Reading a minibinder's interface with a bacterial CENP-V/GFA protein

The surface this minibinder covers has a hydrophobic patch of cysteine, leucine and aromatic side chains, bordered by a serine-rich loop, strands bearing aspartates and the C-terminal tail. It belongs to a bacterial CENP-V/GFA domain-containing protein. All structures and binding outcomes here are computational estimates, and none has been measured.

Target sequence: MDRDGGCLCGAIRYRLSGTFVDAGFCHCRLCQKSSGAPLMAWLTLPAGGFEYLQGEASIFHSSESHQREFCSRCGTQLAFRLKQHATTVDVTLCSLDDSSAVAPQYHIWCRSKVGWLHIGDTLPQFPDAGPDA

Starting binder, 87 residues: GLLDGISKENLKEFAENYDEFIEKLEKPDEKSIKKLYVDMMEIFIGSFGRRVYRKMLKELGISEDNAEKLKSIFDAVQARYAKVMKQ

Backbone model:
Amino acid sequence: MDRDGGCLCGAIRYRLSGTFVDAGFCHCRLCQKSSGAPLMAWLTLPAGGFEYLQGEASIFHSSESHQREFCSRCGTQLAFRLKQHATTVDVTLCSLDDSSAVAPQYHIWCRSKVGWLHIGDTLPQFPDAGPDA
Amino acid sequence: GLLDGISKENLKEFAENYDEFIEKLEKPDEKSIKKLYVDMMEIFIGSFGRRVYRKMLKELGISEDNAEKLKSIFDAVQARYAKVMKQ
Repeated sequence: MDRDGGCLCGAIRYRLSGTFVDAGFCHCRLCQKSSGAPLMAWLTLPAGGFEYLQGEASIFHSSESHQREFCSRCGTQLAFRLKQHATTVDVTLCSLDDSSAVAPQYHIWCRSKVGWLHIGDTLPQFPDAGPDA
Repeated sequence: GLLDGISKENLKEFAENYDEFIEKLEKPDEKSIKKLYVDMMEIFIGSFGRRVYRKMLKELGISEDNAEKLKSIFDAVQARYAKVMKQ
């Protein structure tokens, strides 16, 4: 099933195709700093299912291993993946045109959750990355 | 050296040099701690860490003992980072 998304200003468009792996909330300090929000919601899929259709995402080489892809015109964060040999990609769930189509299924890095945010769902909450898959 | 960064490709080296690395963390500079923390966190928050971490350790030839050492290294870096960020 194909799902389209893009940045706030419309300059960058992408398509997700195939089967998704999962979706989750991340409360870590990196997600907080990169977004300016208390947490980020991520959709994970095989890298071959992610395709930019329009525009050129800018790349922030956020660590030795990973890069964060974003729109330099409007700032929207779009993707997070290994720089080389990525087999999966994490896509910002709320950059989808239909951001409600896929629901997150867990919270990770809750040791960094801001104290003023109250989780009202019953999803599993992990203080770190959670159990090995 | 070991304080230059953490990646998938050098995880085994960190585990095999545990005592040396922990000793170097006793007096690290703030820039080095921030870099190590970001490198480690992105390994664990990406699809790579959560869903394939144990498989990756096995493919890299990292023993159970060395996996525990890596966990201790990650805990030490996180503790140092927390001190840096609270001030």

The binder lays its second helix across the patch, and the loop that follows reaches toward the target's tail. Each variant is made from the parent, meaning the best design so far, and is compared with it. Edits are always to the binder.

What happens on changing glutamate 42 to serine?

Result: Predicted binding is weaker, and the parent stays. Glu42, in the second helix, forms a salt bridge with target Arg68, hydrogen-bonds to Ser62 and Ser63, and rests against Leu30, His66 and Phe80. Serine keeps only a bond to Ser63 and contact with His66, probably because it lacks both reach and charge.

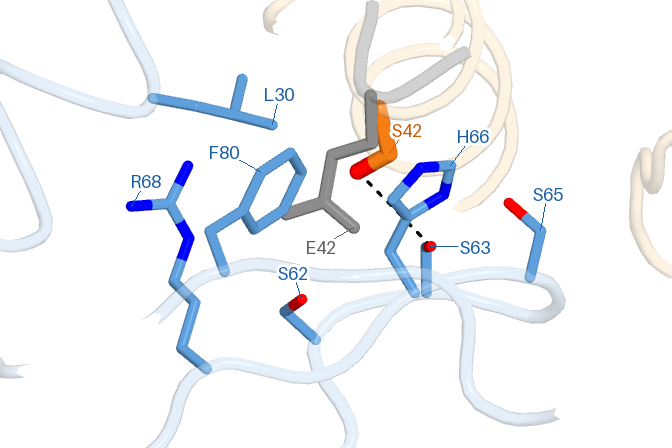
Glutamate 42 to serine, with the old side chain gray, the new one orange and target residues, including Ser63, His66 and Arg68, blue. Only one of the repeated predictions is pictured each time, with dashes for its possible hydrogen bonds; a bond that most other predictions lack is treated as absent in the text.

How does the design respond to changing arginine 50 to leucine?

Result: The modelled interface deteriorates, so the edit is dropped. Arg50, in the loop after the second helix, lies against target Tyr106 and hydrogen-bonds to the Ala129 backbone. Leucine touches Ala129 and Asp132 instead, and its side chain cannot donate a hydrogen bond, which may explain the loss.

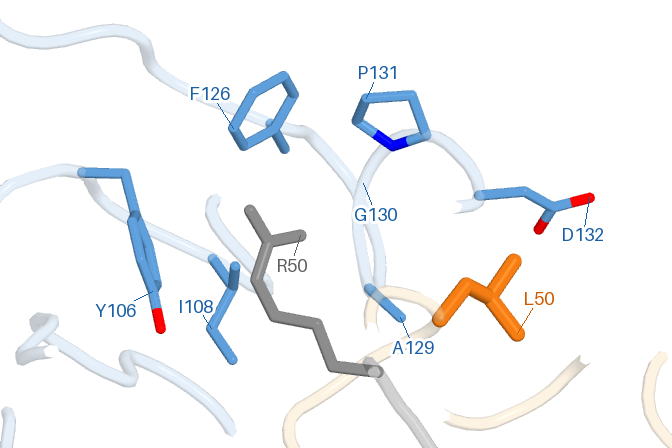
Arginine 50 to leucine, near target Tyr106, Ala129 and Asp132.

What about serine 32 to threonine together with arginine 50 to proline?

Result: This variant underperforms in silico and is set aside. Position 32, in the second helix, has no consistent target partner either way. Proline settles against the target's tail at Gly130, Pro131 and Asp132, giving up Tyr106 and the Ala129 hydrogen bond. That is a plausible cost, though neither edit is tested alone.

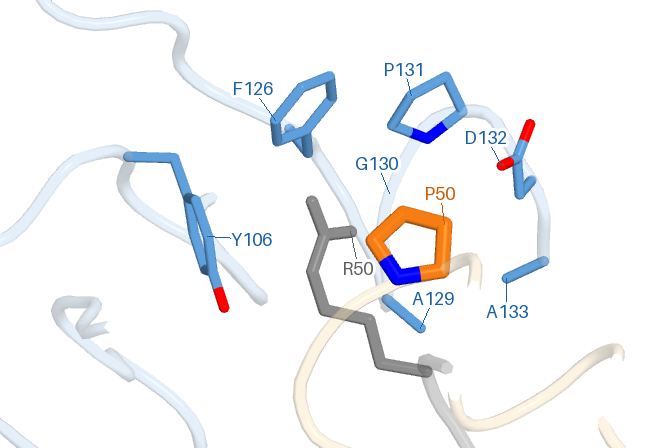
Arginine 50 to proline, near target Gly130, Pro131 and Asp132.

What comes of pairing phenylalanine 14 to lysine with valine 52 to histidine?

Result: Predicted affinity rises, and this variant becomes the parent. Position 14, in the first helix, stays off the interface, while His52 in the loop only grazes target Asp132 and Ala133. Nearby, binder Arg50 gains salt bridges with target Asp22 and Asp90 and a hydrogen bond to Thr44. The benefit may therefore be indirect, through a repositioned arginine, and cannot be assigned to either edit.

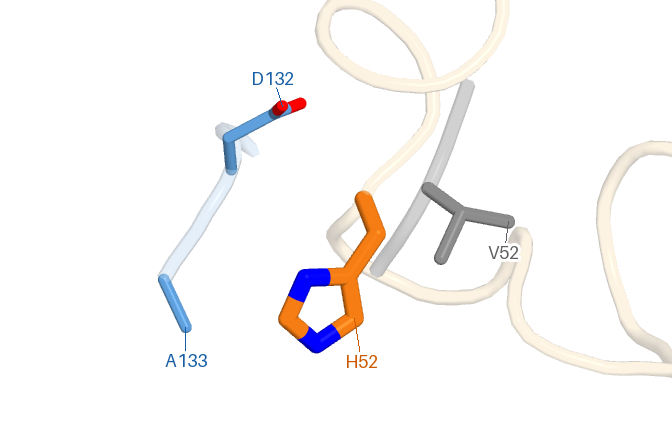
Valine 52 to histidine, beside target Asp132 and Ala133.

How does the second helix take tyrosine 37 to glutamine plus valine 38 to glutamine?

Result: Predicted binding is much weaker, and neither edit is kept. In the parent, Val38 meets target Leu30, while Tyr37 has no regular partner. The variant cannot be placed reliably on the target, so its contacts are unknown. A polar glutamine may be a poor neighbor for that leucine, but either edit could be responsible.

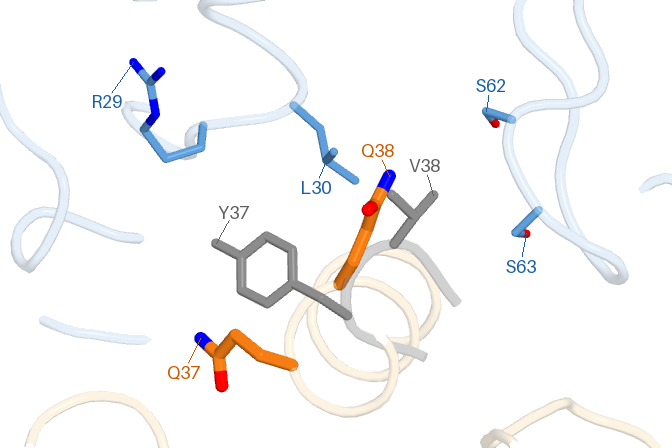
Tyrosine 37 to glutamine and valine 38 to glutamine, near target Arg29 and Leu30.

Where do tyrosine 37 to methionine and arginine 50 to leucine lead?

Result: Predicted affinity falls sharply, leaving the parent in place. Arg50 now bridges target Asp22 and Asp90, hydrogen-bonds to Thr44 and Tyr106, and leans on Ile108. Leucine cannot supply those polar interactions. Their loss is a likely cause, although the variant's position is uncertain and the methionine may contribute.

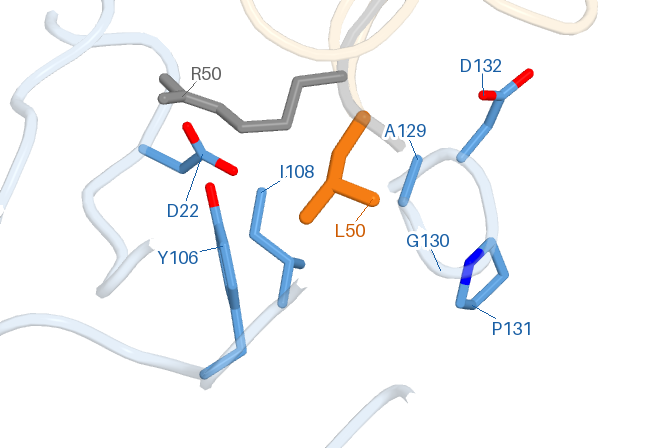
Arginine 50 to leucine, near target Asp22, Tyr106 and Ile108.

What follows from serine 47 to tyrosine with arginine 54 to proline?

Result: The pair underperforms badly in silico and is discarded. The parent's loop residue Ser47 sits lightly against target Thr44, Thr88 and Asp90, and Arg54, in the third helix, bonds through its backbone to target Asp132. No dependable arrangement emerges for the variant. Tyrosine could be too bulky, and proline, lacking a backbone NH, could disrupt that bond or the helix.

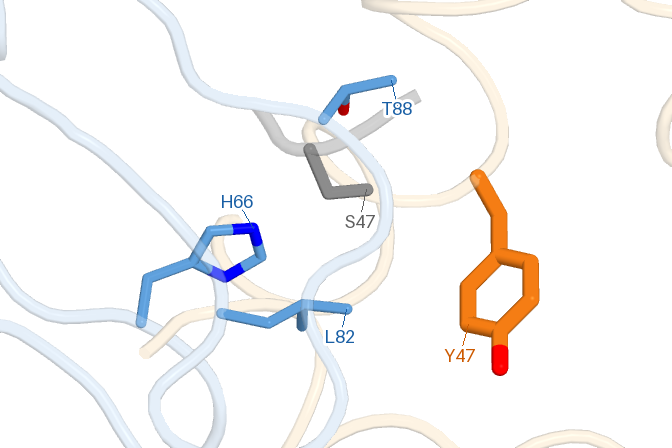
Serine 47 to tyrosine, overlaid on the parent's pose near target His66, Leu82 and Thr88.

What does changing arginine 54 to tyrosine do?

Result: The modelled interface improves greatly, making this the new parent. Like arginine, tyrosine lies against target Asp132 and hydrogen-bonds to it through the backbone. Binder Arg51 also gains a backbone-to-backbone bond with target Ala129. The ring may help settle the binder against the tail, though the contacts hardly explain so large a gain.

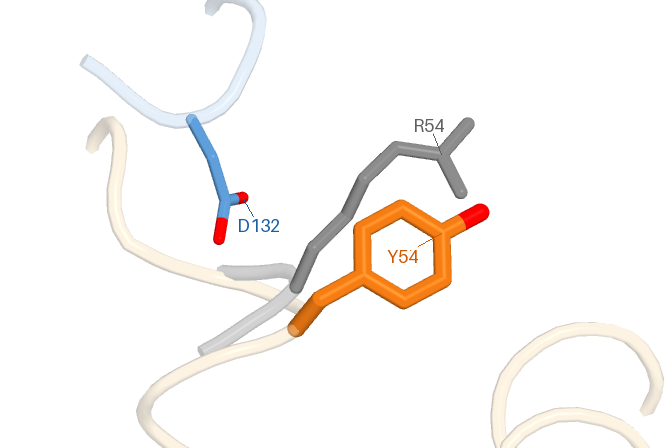
Arginine 54 to tyrosine, beside target Asp132.

How do methionine 41 to phenylalanine and arginine 50 to tyrosine fare?

Result: Predicted affinity drops steeply, and the parent stands. Met41, in the second helix, fits against target Cys28, Leu30 and Trp109, where a rigid ring might be harder to accommodate. Tyrosine at 50 has no positive charge for target Asp22 and Asp90. Both explanations are tentative, since the variant has no trustworthy placement.

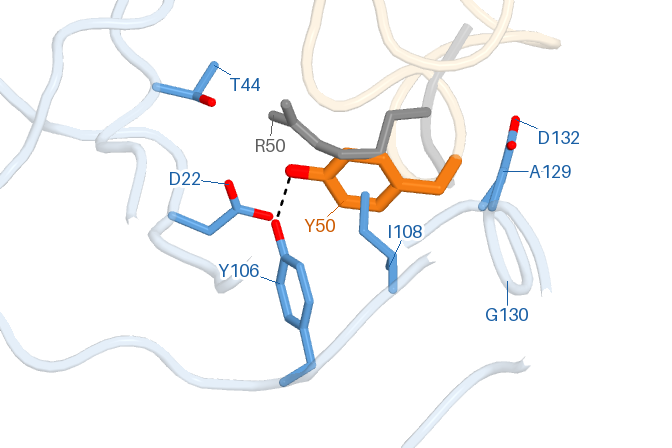
Arginine 50 to tyrosine, near target Asp22, Thr44 and Tyr106.

Near the binder's N-terminus, what is the effect of serine 7 to alanine plus lysine 8 to glycine?

Result: The modelled interface deteriorates markedly, so both edits are dropped. Position 7 loses a faint contact with target Glu64, and position 8 its backbone hydrogen bond to Ser65. Farther away, binder Phe44 leaves target Trp109 and Ala129, and binder Arg51 loses its Ala129 bond. New contacts, including binder Phe74 against Trp109, apparently do not compensate. A more flexible loop might be shifting the whole fit.

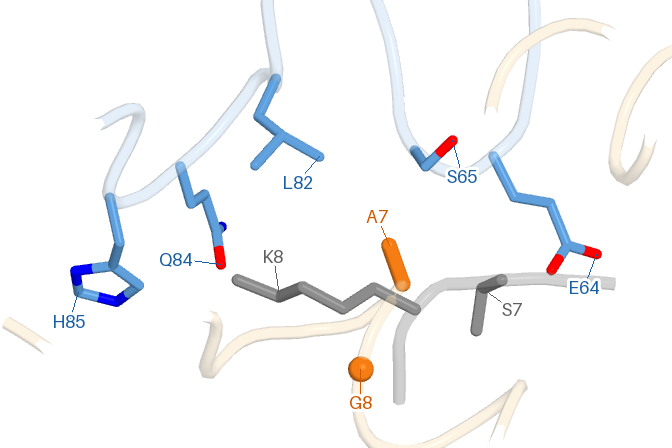
Serine 7 to alanine and lysine 8 to glycine, near target Glu64 and Ser65.

What if the edit is isoleucine 45 to leucine?

Result: Predicted binding is far weaker, and isoleucine stays. From the second helix, Ile45 touches target Cys26, Cys28, Phe80 and Trp109. Leucine picks up Leu30 but loses Cys26 and Trp109. The binder's following loop also loses contacts with target Leu82, Asp90 and Ala129. Since these side chains are the same size, their different branching may alter how the helix sits.

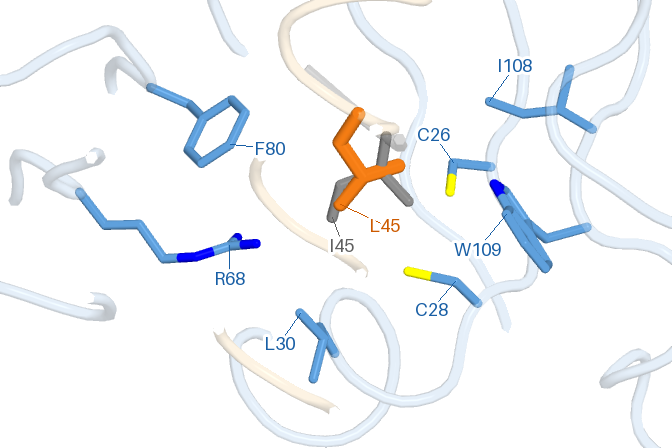
Isoleucine 45 to leucine, among target Cys26, Cys28, Leu30, Phe80 and Trp109.

How does glutamate 42 to histidine compare with the parent?

Result: It underperforms by a wide margin in silico and is not kept. The prediction finds no convincing way to seat it. Histidine can hydrogen-bond, but it lacks glutamate's negative charge for target Arg68, and its ring probably cannot reproduce the bonds to Ser62 and Ser63. The earlier serine variant fits the same reading.

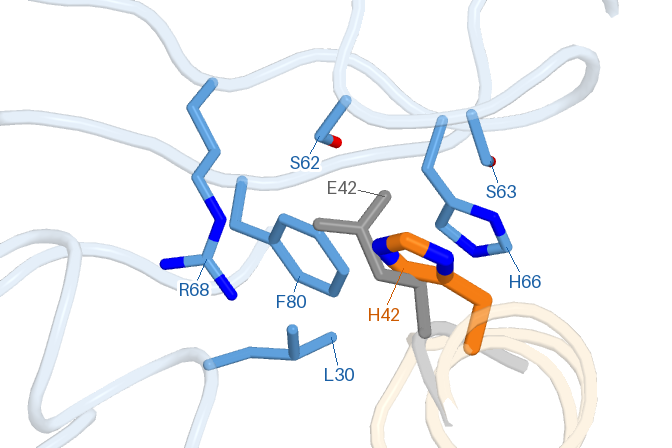
Glutamate 42 to histidine, near target Ser62, Ser63 and Arg68.

What do lysine 8 to isoleucine and phenylalanine 44 to leucine do together?

Result: The variant outperforms the parent in silico and replaces it. Ile8 preserves the backbone hydrogen bond to target Ser65, so that bond does not require lysine. Leu44, in the second helix, stays against target Trp109 but no longer reaches Ala129. These contacts do not explain the gain, and neither edit can claim it alone.

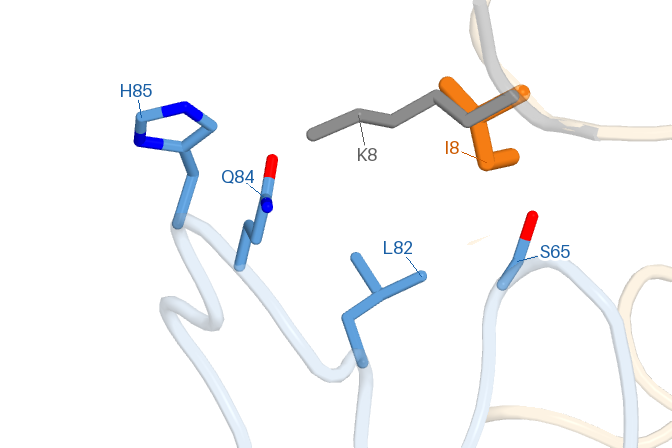
Lysine 8 to isoleucine, near target Ser65, Leu82, Gln84 and His85.

What is the outcome of changing arginine 51 to lysine?

Result: Predicted affinity falls a long way, so arginine is retained. From the binder's loop, Arg51 nestles among target Tyr106, Phe126, Gly130 and Ala133 and bonds to the tail's backbone. Lysine trades all this for a salt bridge with target Asp22, while binder Ile8, Met41 and Arg50 also lose contacts. Arginine's flat, hydrogen-bonding guanidinium group seems to matter beyond its charge.

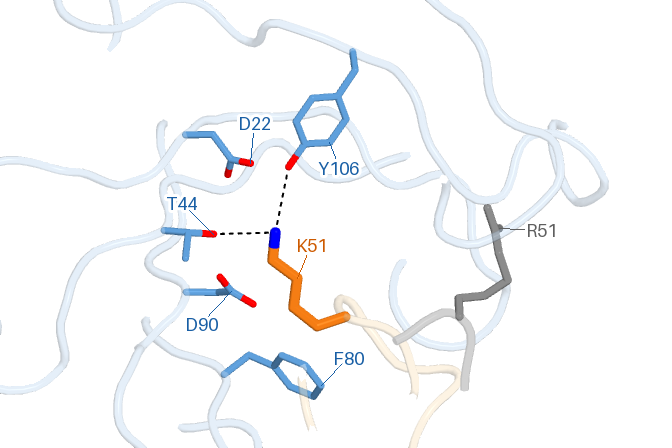
Arginine 51 to lysine, with the parent overlaid on the variant's pose near target Asp22, Asp90 and Tyr106.

And lysine 35 to arginine combined with arginine 50 to leucine?

Result: Predicted binding weakens greatly, and the parent is unchanged. Lys35, in the second helix, forms a salt bridge with target Glu64, but neither replacement holds a lasting contact. Binder Arg51 turns toward target Asp22 and loses Phe126, Ala129 and Gly130, perhaps drawn to the charge that Arg50 leaves unpaired. The edits' separate costs are unknown.

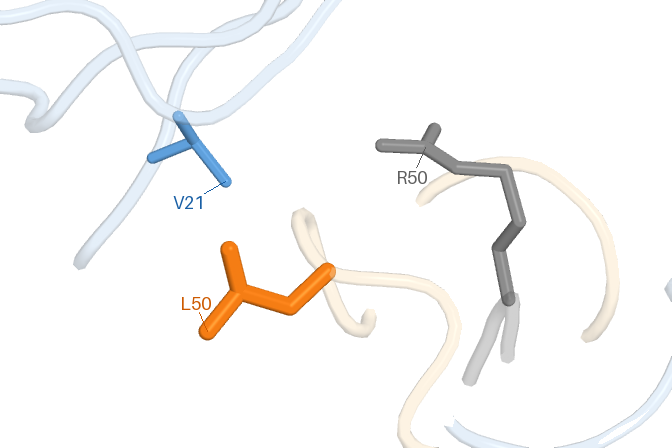
Arginine 50 to leucine, with the parent overlaid on the variant's pose near target Val21.

How does the interface respond to isoleucine 45 to serine?

Result: Predicted affinity is about level, and the parent keeps its place. Serine only brushes target Cys26, Cys28, Asp90, Ile108 and Trp109, while binder Ile8 exchanges its Ser65 bond for contact with target Leu82. The contacts do not show why losing isoleucine's packing costs so little. Given the leucine result, this site may tolerate a small side chain better than an ill-fitting one.

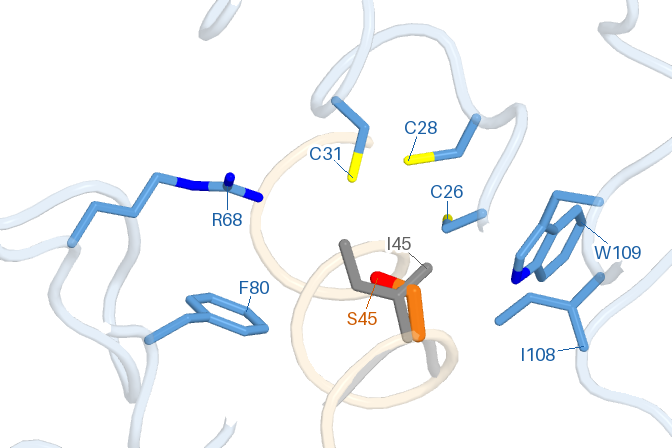
Isoleucine 45 to serine, among target Cys26, Cys28, Ile108 and Trp109.

What happens with arginine 50 to glycine and lysine 55 to glutamate?

Result: The modelled interface deteriorates severely, and the pair is rejected. The variant's position on the target is unresolved. Glycine removes the side chain that bridges target Asp22 and Asp90. In the third helix, Lys55 bonds through its backbone to target Asp132, which a glutamate might repel. Either change could contribute.

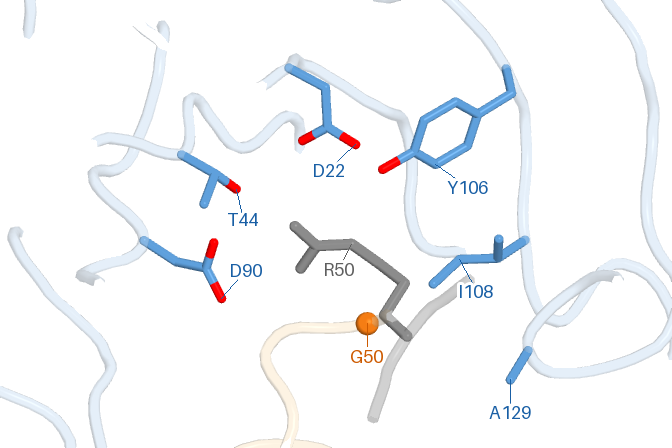
Arginine 50 to glycine, overlaid on the parent's pose near target Asp22, Thr44, Asp90 and Tyr106.

The best design overall carries lysine 8 to isoleucine, phenylalanine 14 to lysine, phenylalanine 44 to leucine, valine 52 to histidine and arginine 54 to tyrosine. Its predicted binding is far stronger than the starting binder's, and its interface is modelled with confidence.

Final sequence: GLLDGISIENLKEKAENYDEFIEKLEKPDEKSIKKLYVDMMEILIGSFGRRHYYKMLKELGISEDNAEKLKSIFDAVQARYAKVMKQ

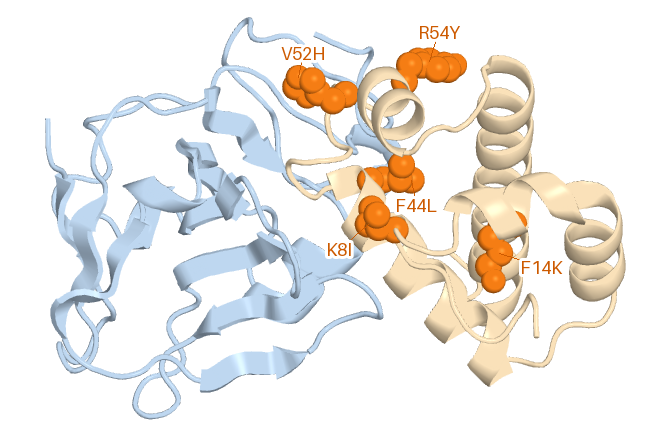
The final complex, with the target pale blue, the binder pale orange and side chains that differ from the start as orange spheres.

Against this target, the predictions favor a helix with hydrophobic residues for the central patch and precisely placed charges around it. Binder Val38, Met41, Leu44 and Ile45 cover the surface formed by target Cys26, Cys28, Leu30, Phe80 and Trp109. Binder position 42 does best as glutamate, pairing with target Arg68 and bonding to Ser62 and Ser63.

In the binder's loop, they favor arginine at 50, for target Asp22, Asp90 and Tyr106, and arginine at 51, for the tail. Tyrosine is preferred to arginine at 54, where the backbone of binder residues 53 to 55 holds target Asp132. Lys14 with His52, and Ile8 with Leu44, are supported only as pairs.

The predictions argue against serine or histidine at 42, leucine at 45 or 50, and lysine at 51, although serine at 45 is tolerated. Paired edits also cast doubt on glycine at 8, glutamine at 38, aromatic rings at 41 or 47, other replacements at 50 and proline at 54. On this surface, matching a side chain's size or charge is no guarantee of keeping its modelled fit.